# Fitting a helical minibinder to an acidic face of a LytTR domain

A surface crowded with carboxylates is awkward to bind. Glutamate and aspartate are comfortable in water, and a partner that covers them has to make up for the water it displaces. The target here, an HTH LytTR-type domain-containing protein, mixes such groups with aromatic and aliphatic side chains across its strands and loops, so a binder meets very different chemistry within a turn or two of helix.

The target sequence is: MILKTEQDLTCRDMEVLIRYAKRNRRLERLITLIKAIDTQIKCNGEDGERLIDASDIYYIESVDKKTFVYLEESVCRTDFRLYQLTDELEHLGFVQISKSCILNINFLESIKTLGNSRMEAALKNGERLHVTRKYLNGIKQALQGGVNI

The starting design, a 66-residue minibinder, is: GKEELKQELLAQAKRRFAKVDRRAYRLVRWLIRQIMKRPGGESDESIFAEVQSHFDSAAASSAASQ

The predicted pose of the binder on its target:
Amino acid sequence: MILKTEQDLTCRDMEVLIRYAKRNRRLERLITLIKAIDTQIKCNGEDGERLIDASDIYYIESVDKKTFVYLEESVCRTDFRLYQLTDELEHLGFVQISKSCILNINFLESIKTLGNSRMEAALKNGERLHVTRKYLNGIKQALQGGVNI
Amino acid sequence: GKEELKQELLAQAKRRFAKVDRRAYRLVRWLIRQIMKRPGGESDESIFAEVQSHFDSAAASSAASQ
Repeated sequence: MILKTEQDLTCRDMEVLIRYAKRNRRLERLITLIKAIDTQIKCNGEDGERLIDASDIYYIESVDKKTFVYLEESVCRTDFRLYQLTDELEHLGFVQISKSCILNINFLESIKTLGNSRMEAALKNGERLHVTRKYLNGIKQALQGGVNI
Repeated sequence: GKEELKQELLAQAKRRFAKVDRRAYRLVRWLIRQIMKRPGGESDESIFAEVQSHFDSAAASSAASQ
């Protein structure tokens, strides 16, 4: 893939042009990631309020009725409830993996089967999350276009 | 001072969680920073006890997710 960038001071917003020969899953995933950059979530970070691009979110977890957004190296708290974020982020590659956790599949590195029909998701930042039995079909469907898991 | 207490609590969080459970580490680090930002005359002992309670809760949650 060749990436070209050109500065144009007359642009109000960033423009993205994708040239391709064949429409495939790799292209669709790229389009999804680009759309996720335009989606921001307001959070209380470690050192103050932040706007977080959905494309930077590894996963979201509810802990003691508070919702935490996990980035590569940090965490922040949002006032959104988990179910609201599930609905809003579903089309951006987010999938619920447990009662309390939503995973951004774009940061999934690998997955392995555990006993009793559970799975462990390994993320690109080295974290490991459990996919509980109730949520296996959701993550399997999200990975369905990936012929090899 | 308060900055010294903050740095000691952050060092404890790192020693306890950073190599064991990165999720818990980042959560307790966030909690410490919020607690240390609060205006008030809370004693160092009170702050320490509150943070230790959060460490214990995070450790219990980490073990349950195994």

Every structure and outcome below is a model's prediction, with no experiment behind it. Each variant is made from the running best and compared with it, and its edits carry forward only if it takes over that role.

## The middle of helix 2

The first variant makes the edit Arg26Leu in the binder's second helix. The starting design cannot be placed reliably on the target, so Arg26 has no contacts to describe. Predicted binding is far stronger, and this variant becomes the running best. The binder now has a defined position, with Leu26 nestled against the target's Tyr70, Glu73, Ser74 and Val75. A tyrosine ring and a valine offer a nonpolar surface, which leucine can probably cover without the cost of burying a charge.

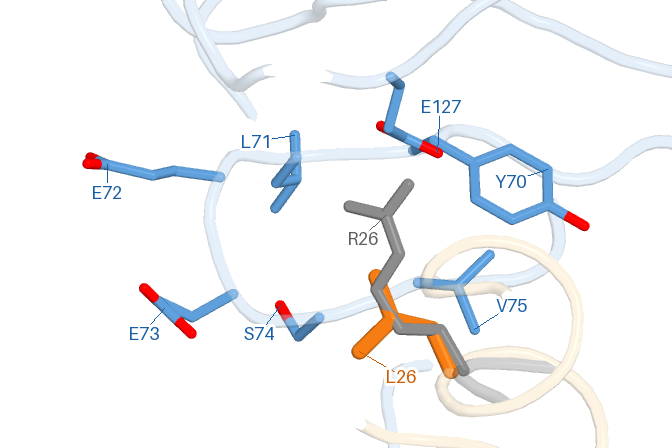
Arg26Leu is shown with the old side chain in gray, the new one in orange, and target residues including Tyr70, Glu73, Ser74 and Val75 in blue. These views use one predicted model apiece and draw its polar contacts as dashes; the text goes by what most predictions agree on, which may be fewer bonds.

## Along the face of helix 2

Next come Arg22Ala and Arg23Glu, near the start of the same helix. Arg22 hydrogen-bonds to the backbone of target Glu72 and rests against Glu127, while Arg23 lies on the target's Tyr70 and Glu61, forming a salt bridge with the latter. This variant is expected to be a much weaker binder, and it has no dependable bound position. Alanine cannot supply the side-chain hydrogen bond, and glutamate probably repels Glu61, though the two effects cannot be separated here.

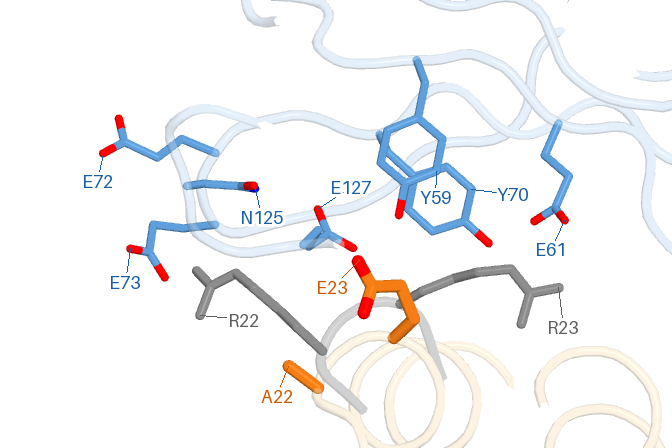
Arg22Ala and Arg23Glu are overlaid on the earlier design's pose, near target Glu61, Tyr70, Glu72 and Glu127.

Another variant combines Arg33Tyr with Ala49Arg. Arg33 forms salt bridges with Glu46 and Asp47 in a target loop, whereas Ala49, in helix 3, has no consistent partner on the target. The modelled interaction gets weaker. Tyr33 still touches Glu46, but the salt bridges are gone, and Arg49 makes no lasting contact. Losing a positive charge beside the acidic loop is the likelier cause, although an effect from position 49 remains possible.

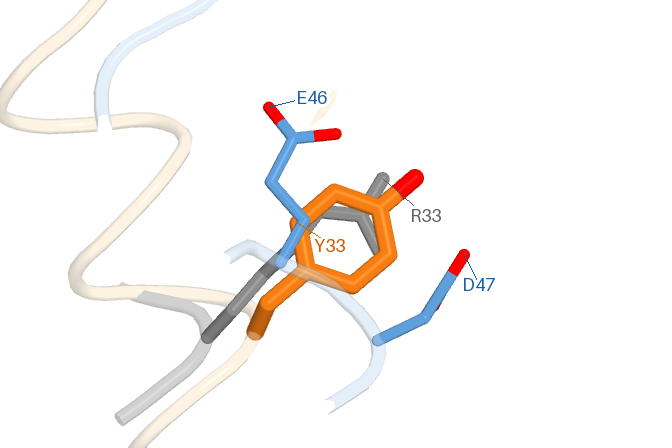
Arg33Tyr appears beside the target's Glu46 and Asp47.

Arg23Tyr and Arg29Phe put aromatic rings on helix 2. Arg23 is the partner of target Glu61 and Tyr70, and Arg29 spans separate target loops, pairing with Glu46 and hydrogen-bonding to the backbone of Glu73. The combination is computed to be highly unfavorable, leaving no trustworthy arrangement of the complex. Neither ring can form a salt bridge, which plausibly outweighs any surface they could cover.

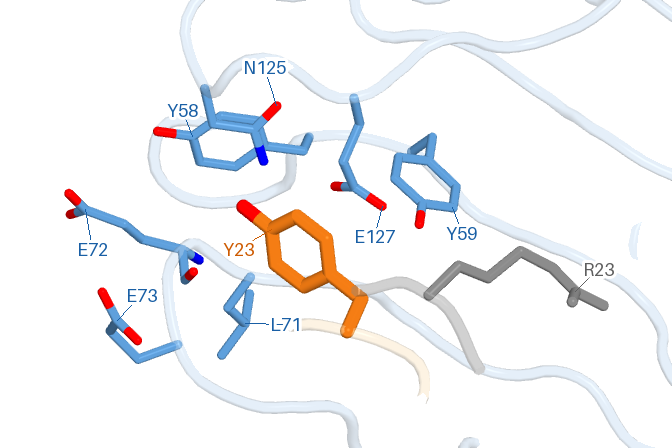
Arg23Tyr is superimposed on the earlier design's pose, with target Tyr58, Tyr59, Glu72 and Glu127 among the residues drawn.

Arg29His changes only the residue that links target Glu46 to the Glu73 backbone. Predicted binding is much weaker, and the binder's placement becomes uncertain. Histidine can donate a hydrogen bond, but it is shorter than arginine and mostly uncharged at neutral pH. This single edit suggests that position 29 needs reach, charge or both.

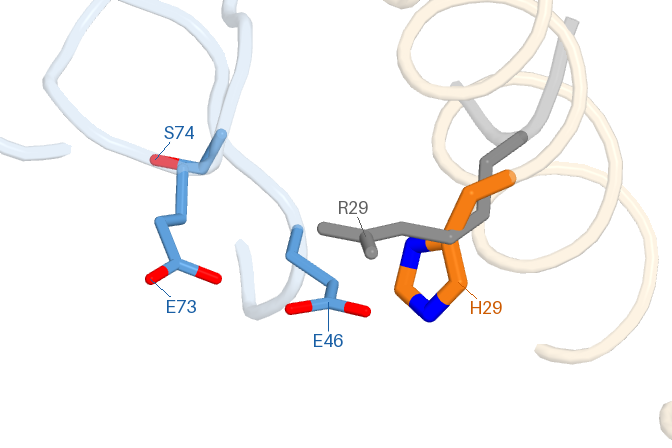
Arg29His is drawn with target Glu46, Glu73 and Ser74.

Leu26Val and Arg33Met alter the leucine on the target's Tyr70 and Val75, along with the arginine paired with its Glu46 and Asp47. The modelled interaction gets far weaker, and no clear binding mode remains. Valine is shorter than leucine and less at home in a helix, while methionine keeps much of arginine's length without its charge. Either could contribute.

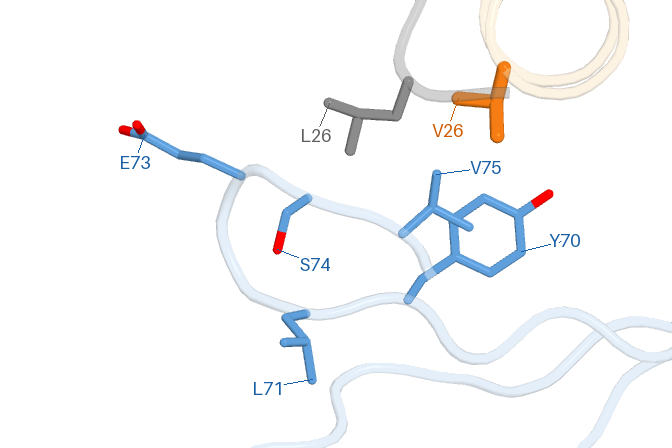
Leu26Val is shown among target Tyr70, Leu71, Glu73, Ser74 and Val75.

The edits Arg23Met and Lys37Arg lie at opposite ends of helix 2. Arg23 meets target Glu61 and Tyr70, and Lys37 hydrogen-bonds to the backbone of target Glu46. Together they are computed to be strongly unfavorable, with the complex too uncertain for new contacts to be read. Position 37 keeps its charge, so suspicion falls on the lost charge at 23, but neither edit is tested alone.

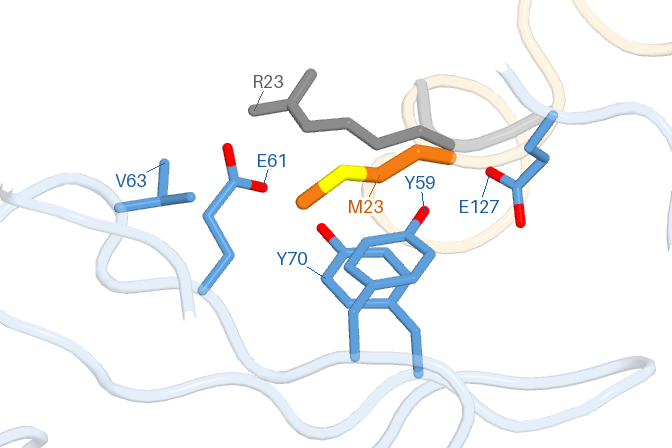
Arg23Met is laid onto the earlier design's pose beside target Tyr59, Glu61, Val63 and Tyr70.

Arg23Tyr also comes paired with Arg29Tyr, replacing the arginines that form salt bridges with target Glu61 and Glu46, respectively. The result is expected to be a far weaker binder, and it lacks a settled position. Compared with phenylalanine, tyrosine at 29 adds a hydroxyl that could hydrogen-bond, but that apparently cannot make up for removing both arginines.

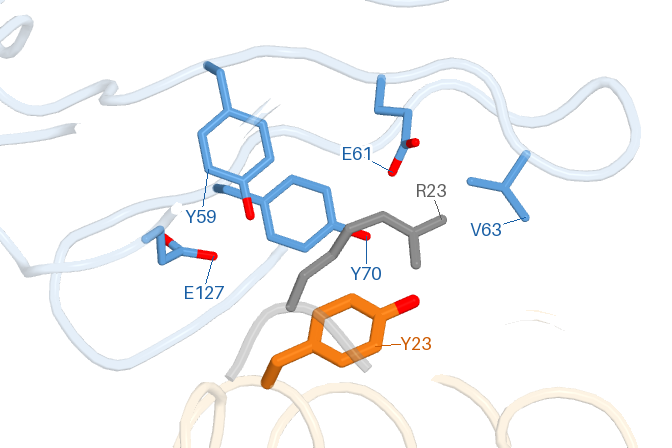
Arg23Tyr is placed in the earlier design's pose, near target Tyr59, Glu61, Tyr70 and Glu127.

The next variant carries Arg23Lys and Trp30Val. While Arg23 pairs with target Glu61, Trp30 spreads across the target's Gly45, Glu46, Phe68, Val75 and Arg77 and hydrogen-bonds to the backbone of Asn44. Predicted binding is far weaker, with no reliable fit between the proteins. Valine has neither the broad ring of tryptophan nor its NH donor, which seems a serious loss. Lysine preserves the charge at 23, and this pairing cannot tell us whether it would be tolerated alone.

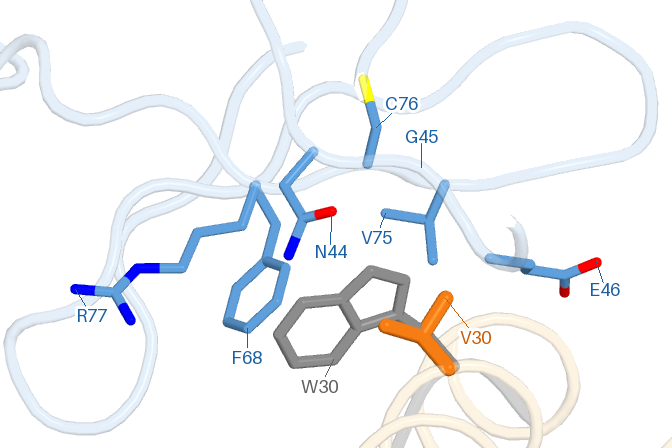
Trp30Val is overlaid on the earlier design's pose among target Asn44, Glu46, Phe68, Val75 and Arg77.

Leu26Arg and Arg33Gln replace the leucine covering target Tyr70 and Val75 and the arginine facing target Glu46 and Asp47. This pair is computed to be unfavorable. Arg26 touches the same patch as leucine, hydrogen-bonds to the target's Tyr59 and the backbones of Leu71 and Glu72, and forms a salt bridge with Glu127. The binder's Arg22 also gains a hydrogen bond to the backbone of target Asn125, while Gln33 stays against Glu46 with no ionic pairing.

The added polar contacts may fail to repay the cost of stripping water from Arg26 and removing the charge at 33. They do not explain why this variant has a defined position when the starting design, also with Arg26, does not.

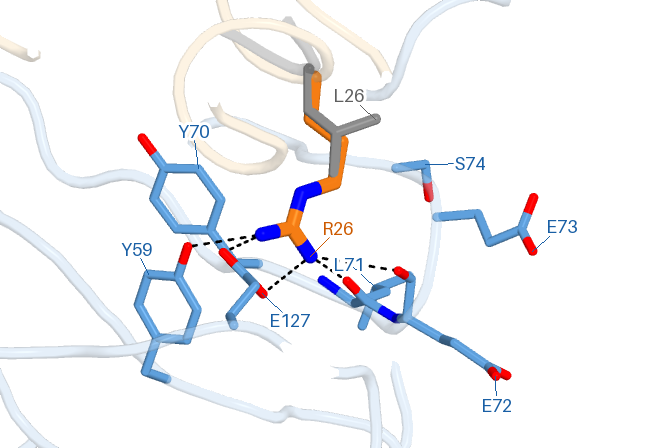
Leu26Arg is shown with target residues including Tyr59, Tyr70, Leu71, Glu72 and Glu127.

## Helix 1 and the turn into helix 2

Ala18Gly edits a helix 1 residue that has no persistent contact with the target. The modelled interaction gets much weaker, and the binder can no longer be placed with confidence. Interface contacts do not account for this. Glycine makes a backbone more flexible, so it may loosen the structure that holds helix 2 in position.

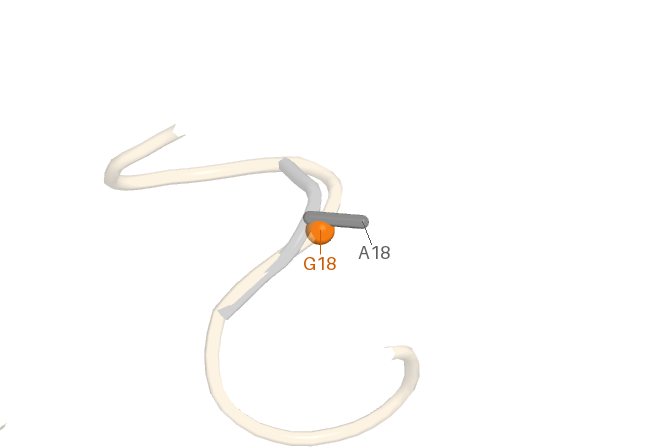
Ala18Gly is set in the earlier design's pose, with no target residue close enough to be drawn.

Just past the turn, Arg22Thr changes the residue that reaches the backbone of target Glu72 and leans on Glu127. This variant is expected to be a much weaker binder. Thr22 still touches Glu127, but the hydrogen bond disappears. Threonine is probably too short to reach that backbone, and it offers no positive charge to the surrounding glutamates.

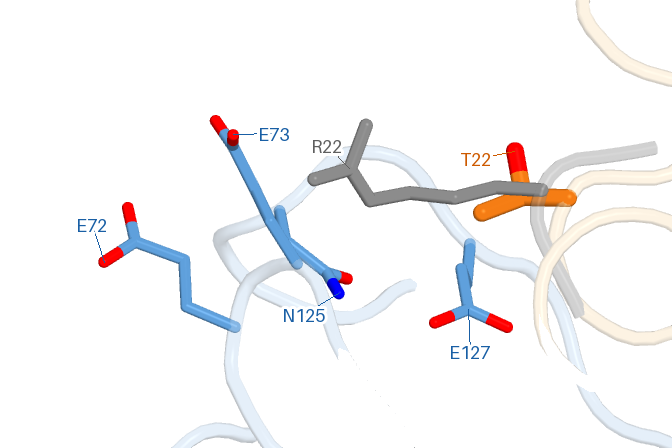
Arg22Thr appears with target Glu72, Glu73, Asn125 and Glu127.

## Helix 2 over the target's strands and loops

Leu26Ala and Arg29Met involve neighboring turns of the helix, where Leu26 sits on target Tyr70 and Val75 and Arg29 holds target Glu46 and the Glu73 backbone. Predicted binding is much weaker, and no convincing complex emerges. Alanine would leave much of the nonpolar patch uncovered, and methionine cannot reproduce arginine's polar contacts, so both edits may share the blame.

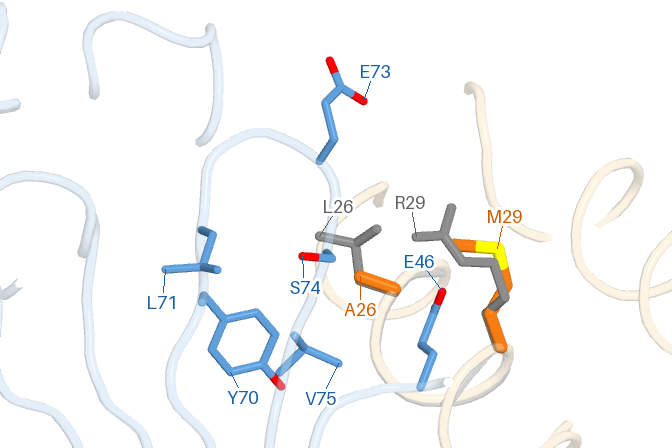
Leu26Ala and Arg29Met are superimposed on the earlier design's pose beside target Glu46, Tyr70, Glu73 and Val75.

Arg23Phe is a lone edit to the side chain that lies along target Tyr70 and pairs with Glu61. It is computed to be very unfavorable, leaving the binding mode unresolved. Phenylalanine could in principle stack with tyrosine, but it has little to offer a carboxylate. Here the importance of Arg23 is isolated, and its combination of charge, length and hydrogen bonding is the likely reason.

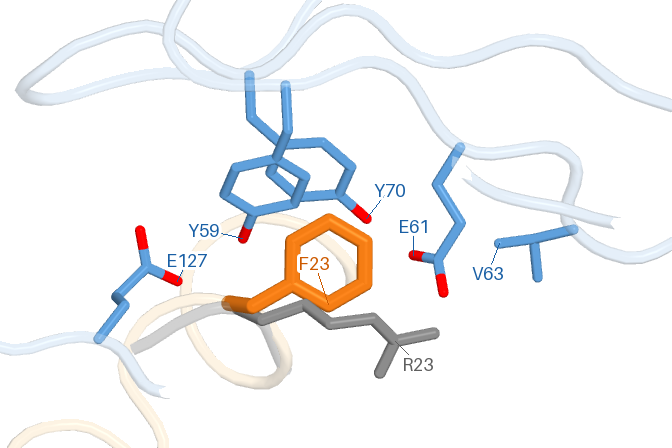
Arg23Phe is laid onto the earlier design's pose among target Tyr59, Glu61, Val63 and Tyr70.

Arg22Lys and Arg33Lys make the same exchange at two sites. Arg22 contacts the target's Glu72 backbone and Glu127, and Arg33 pairs with its Glu46 and Asp47. The modelled interaction gets stronger, so both lysines join Leu26 in the running best. Lys22 keeps the arginine's contacts and adds a salt bridge to target Glu73, while Lys33 retains the bridge to Glu46 and gives up Asp47. The new pairing at 22 is a plausible source of the gain, though neither edit can be credited separately.

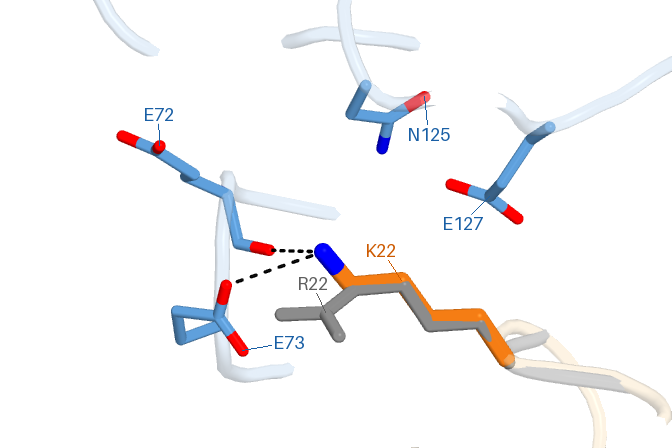
Arg22Lys is drawn beside target Glu72, Glu73, Asn125 and Glu127.

Arg23Pro and Leu26Pro are made on this new background. Here Arg23 touches target Tyr59 and Tyr70, pairs with Glu61 and makes a backbone hydrogen bond to Glu127, while Leu26 covers its patch around Tyr70 and Val75. The variant is expected to be a far weaker binder, with no credible placement on the target. Proline lacks the backbone NH used in helical hydrogen bonding, so these edits probably distort helix 2 as well as removing contacting side chains.

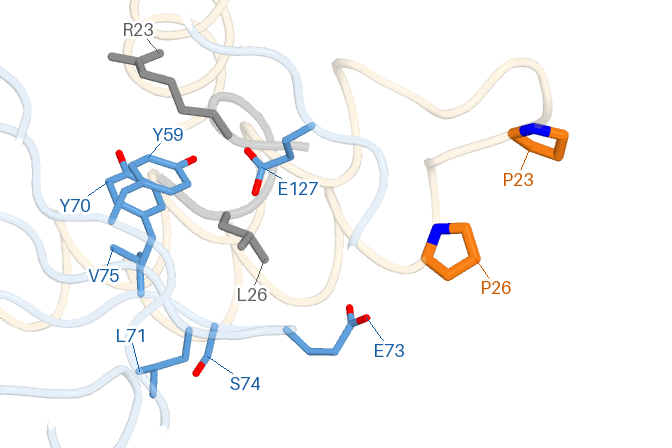
Arg23Pro and Leu26Pro are overlaid on the earlier design's pose near target Tyr59, Tyr70, Val75 and Glu127.

## Helix 3

Ser61Arg and Ser65Arg sit about a turn apart in the binder's third helix, where neither serine makes regular contact with the target. Predicted binding is stronger, and both edits enter the running best. The binder's Arg61 rests against target Val63 and forms a salt bridge with Asp64, while its Arg65 pairs with target Glu61. The long, positive side chains appear to reach acids that serine cannot, widening the interface, although their individual contributions are unknown.

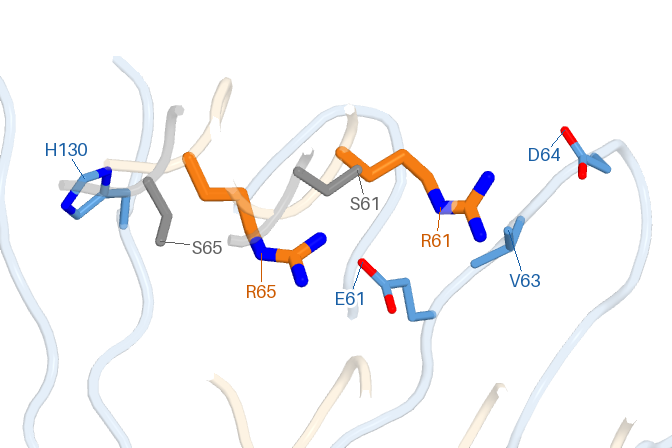
Ser61Arg and Ser65Arg are shown with the target's Glu61, Val63, Asp64 and His130.

## The whole interface

The best design overall carries Arg22Lys, Arg26Leu, Arg33Lys, Ser61Arg and Ser65Arg. It is expected to be a far stronger binder than the start, and its interface is predicted with confidence.

Its sequence is: GKEELKQELLAQAKRRFAKVDKRAYLLVRWLIKQIMKRPGGESDESIFAEVQSHFDSAAARSAARQ

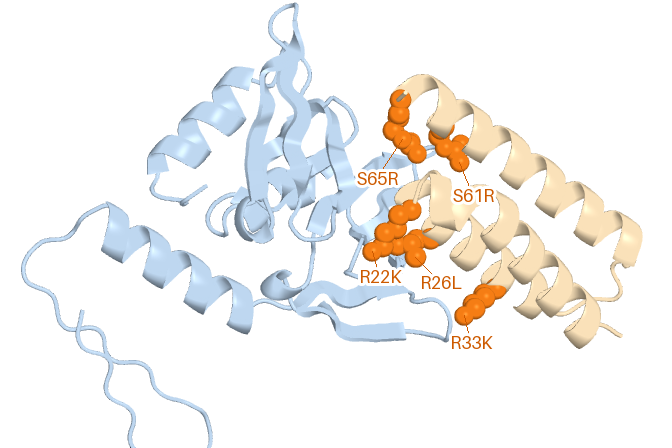
The final complex has the target in pale blue and the binder in pale orange, with side chains that differ from the start as orange spheres.

The predictions favor a nonpolar center on binder helix 2. Leu26 covers target Tyr70 and Val75, Leu27 meets Val63 and Phe68, and Trp30 lies across Phe68, Val75 and Arg77 while hydrogen-bonding to the Asn44 backbone. The case for Leu26 is the most direct, since Leu27 is never varied and Trp30 changes only alongside another edit.

Around that center, they favor long, positive side chains: Lys22 for the target's Glu72 backbone and Glu73, Arg23 for its Glu61, and Arg29 and Lys33 for its Glu46, whose backbone is also held by Lys37. Arginines at binder positions 61 and 65 extend the pattern to target Asp64 and Glu61.

The predictions argue against removing the positive charge at binder positions 22, 23, 29 or 33, against a charged or smaller residue at 26, and against shrinking Trp30, although some of this evidence comes from paired edits. They also disfavor prolines in helix 2 and glycine at 18, a position that matters even without a steady contact with the target.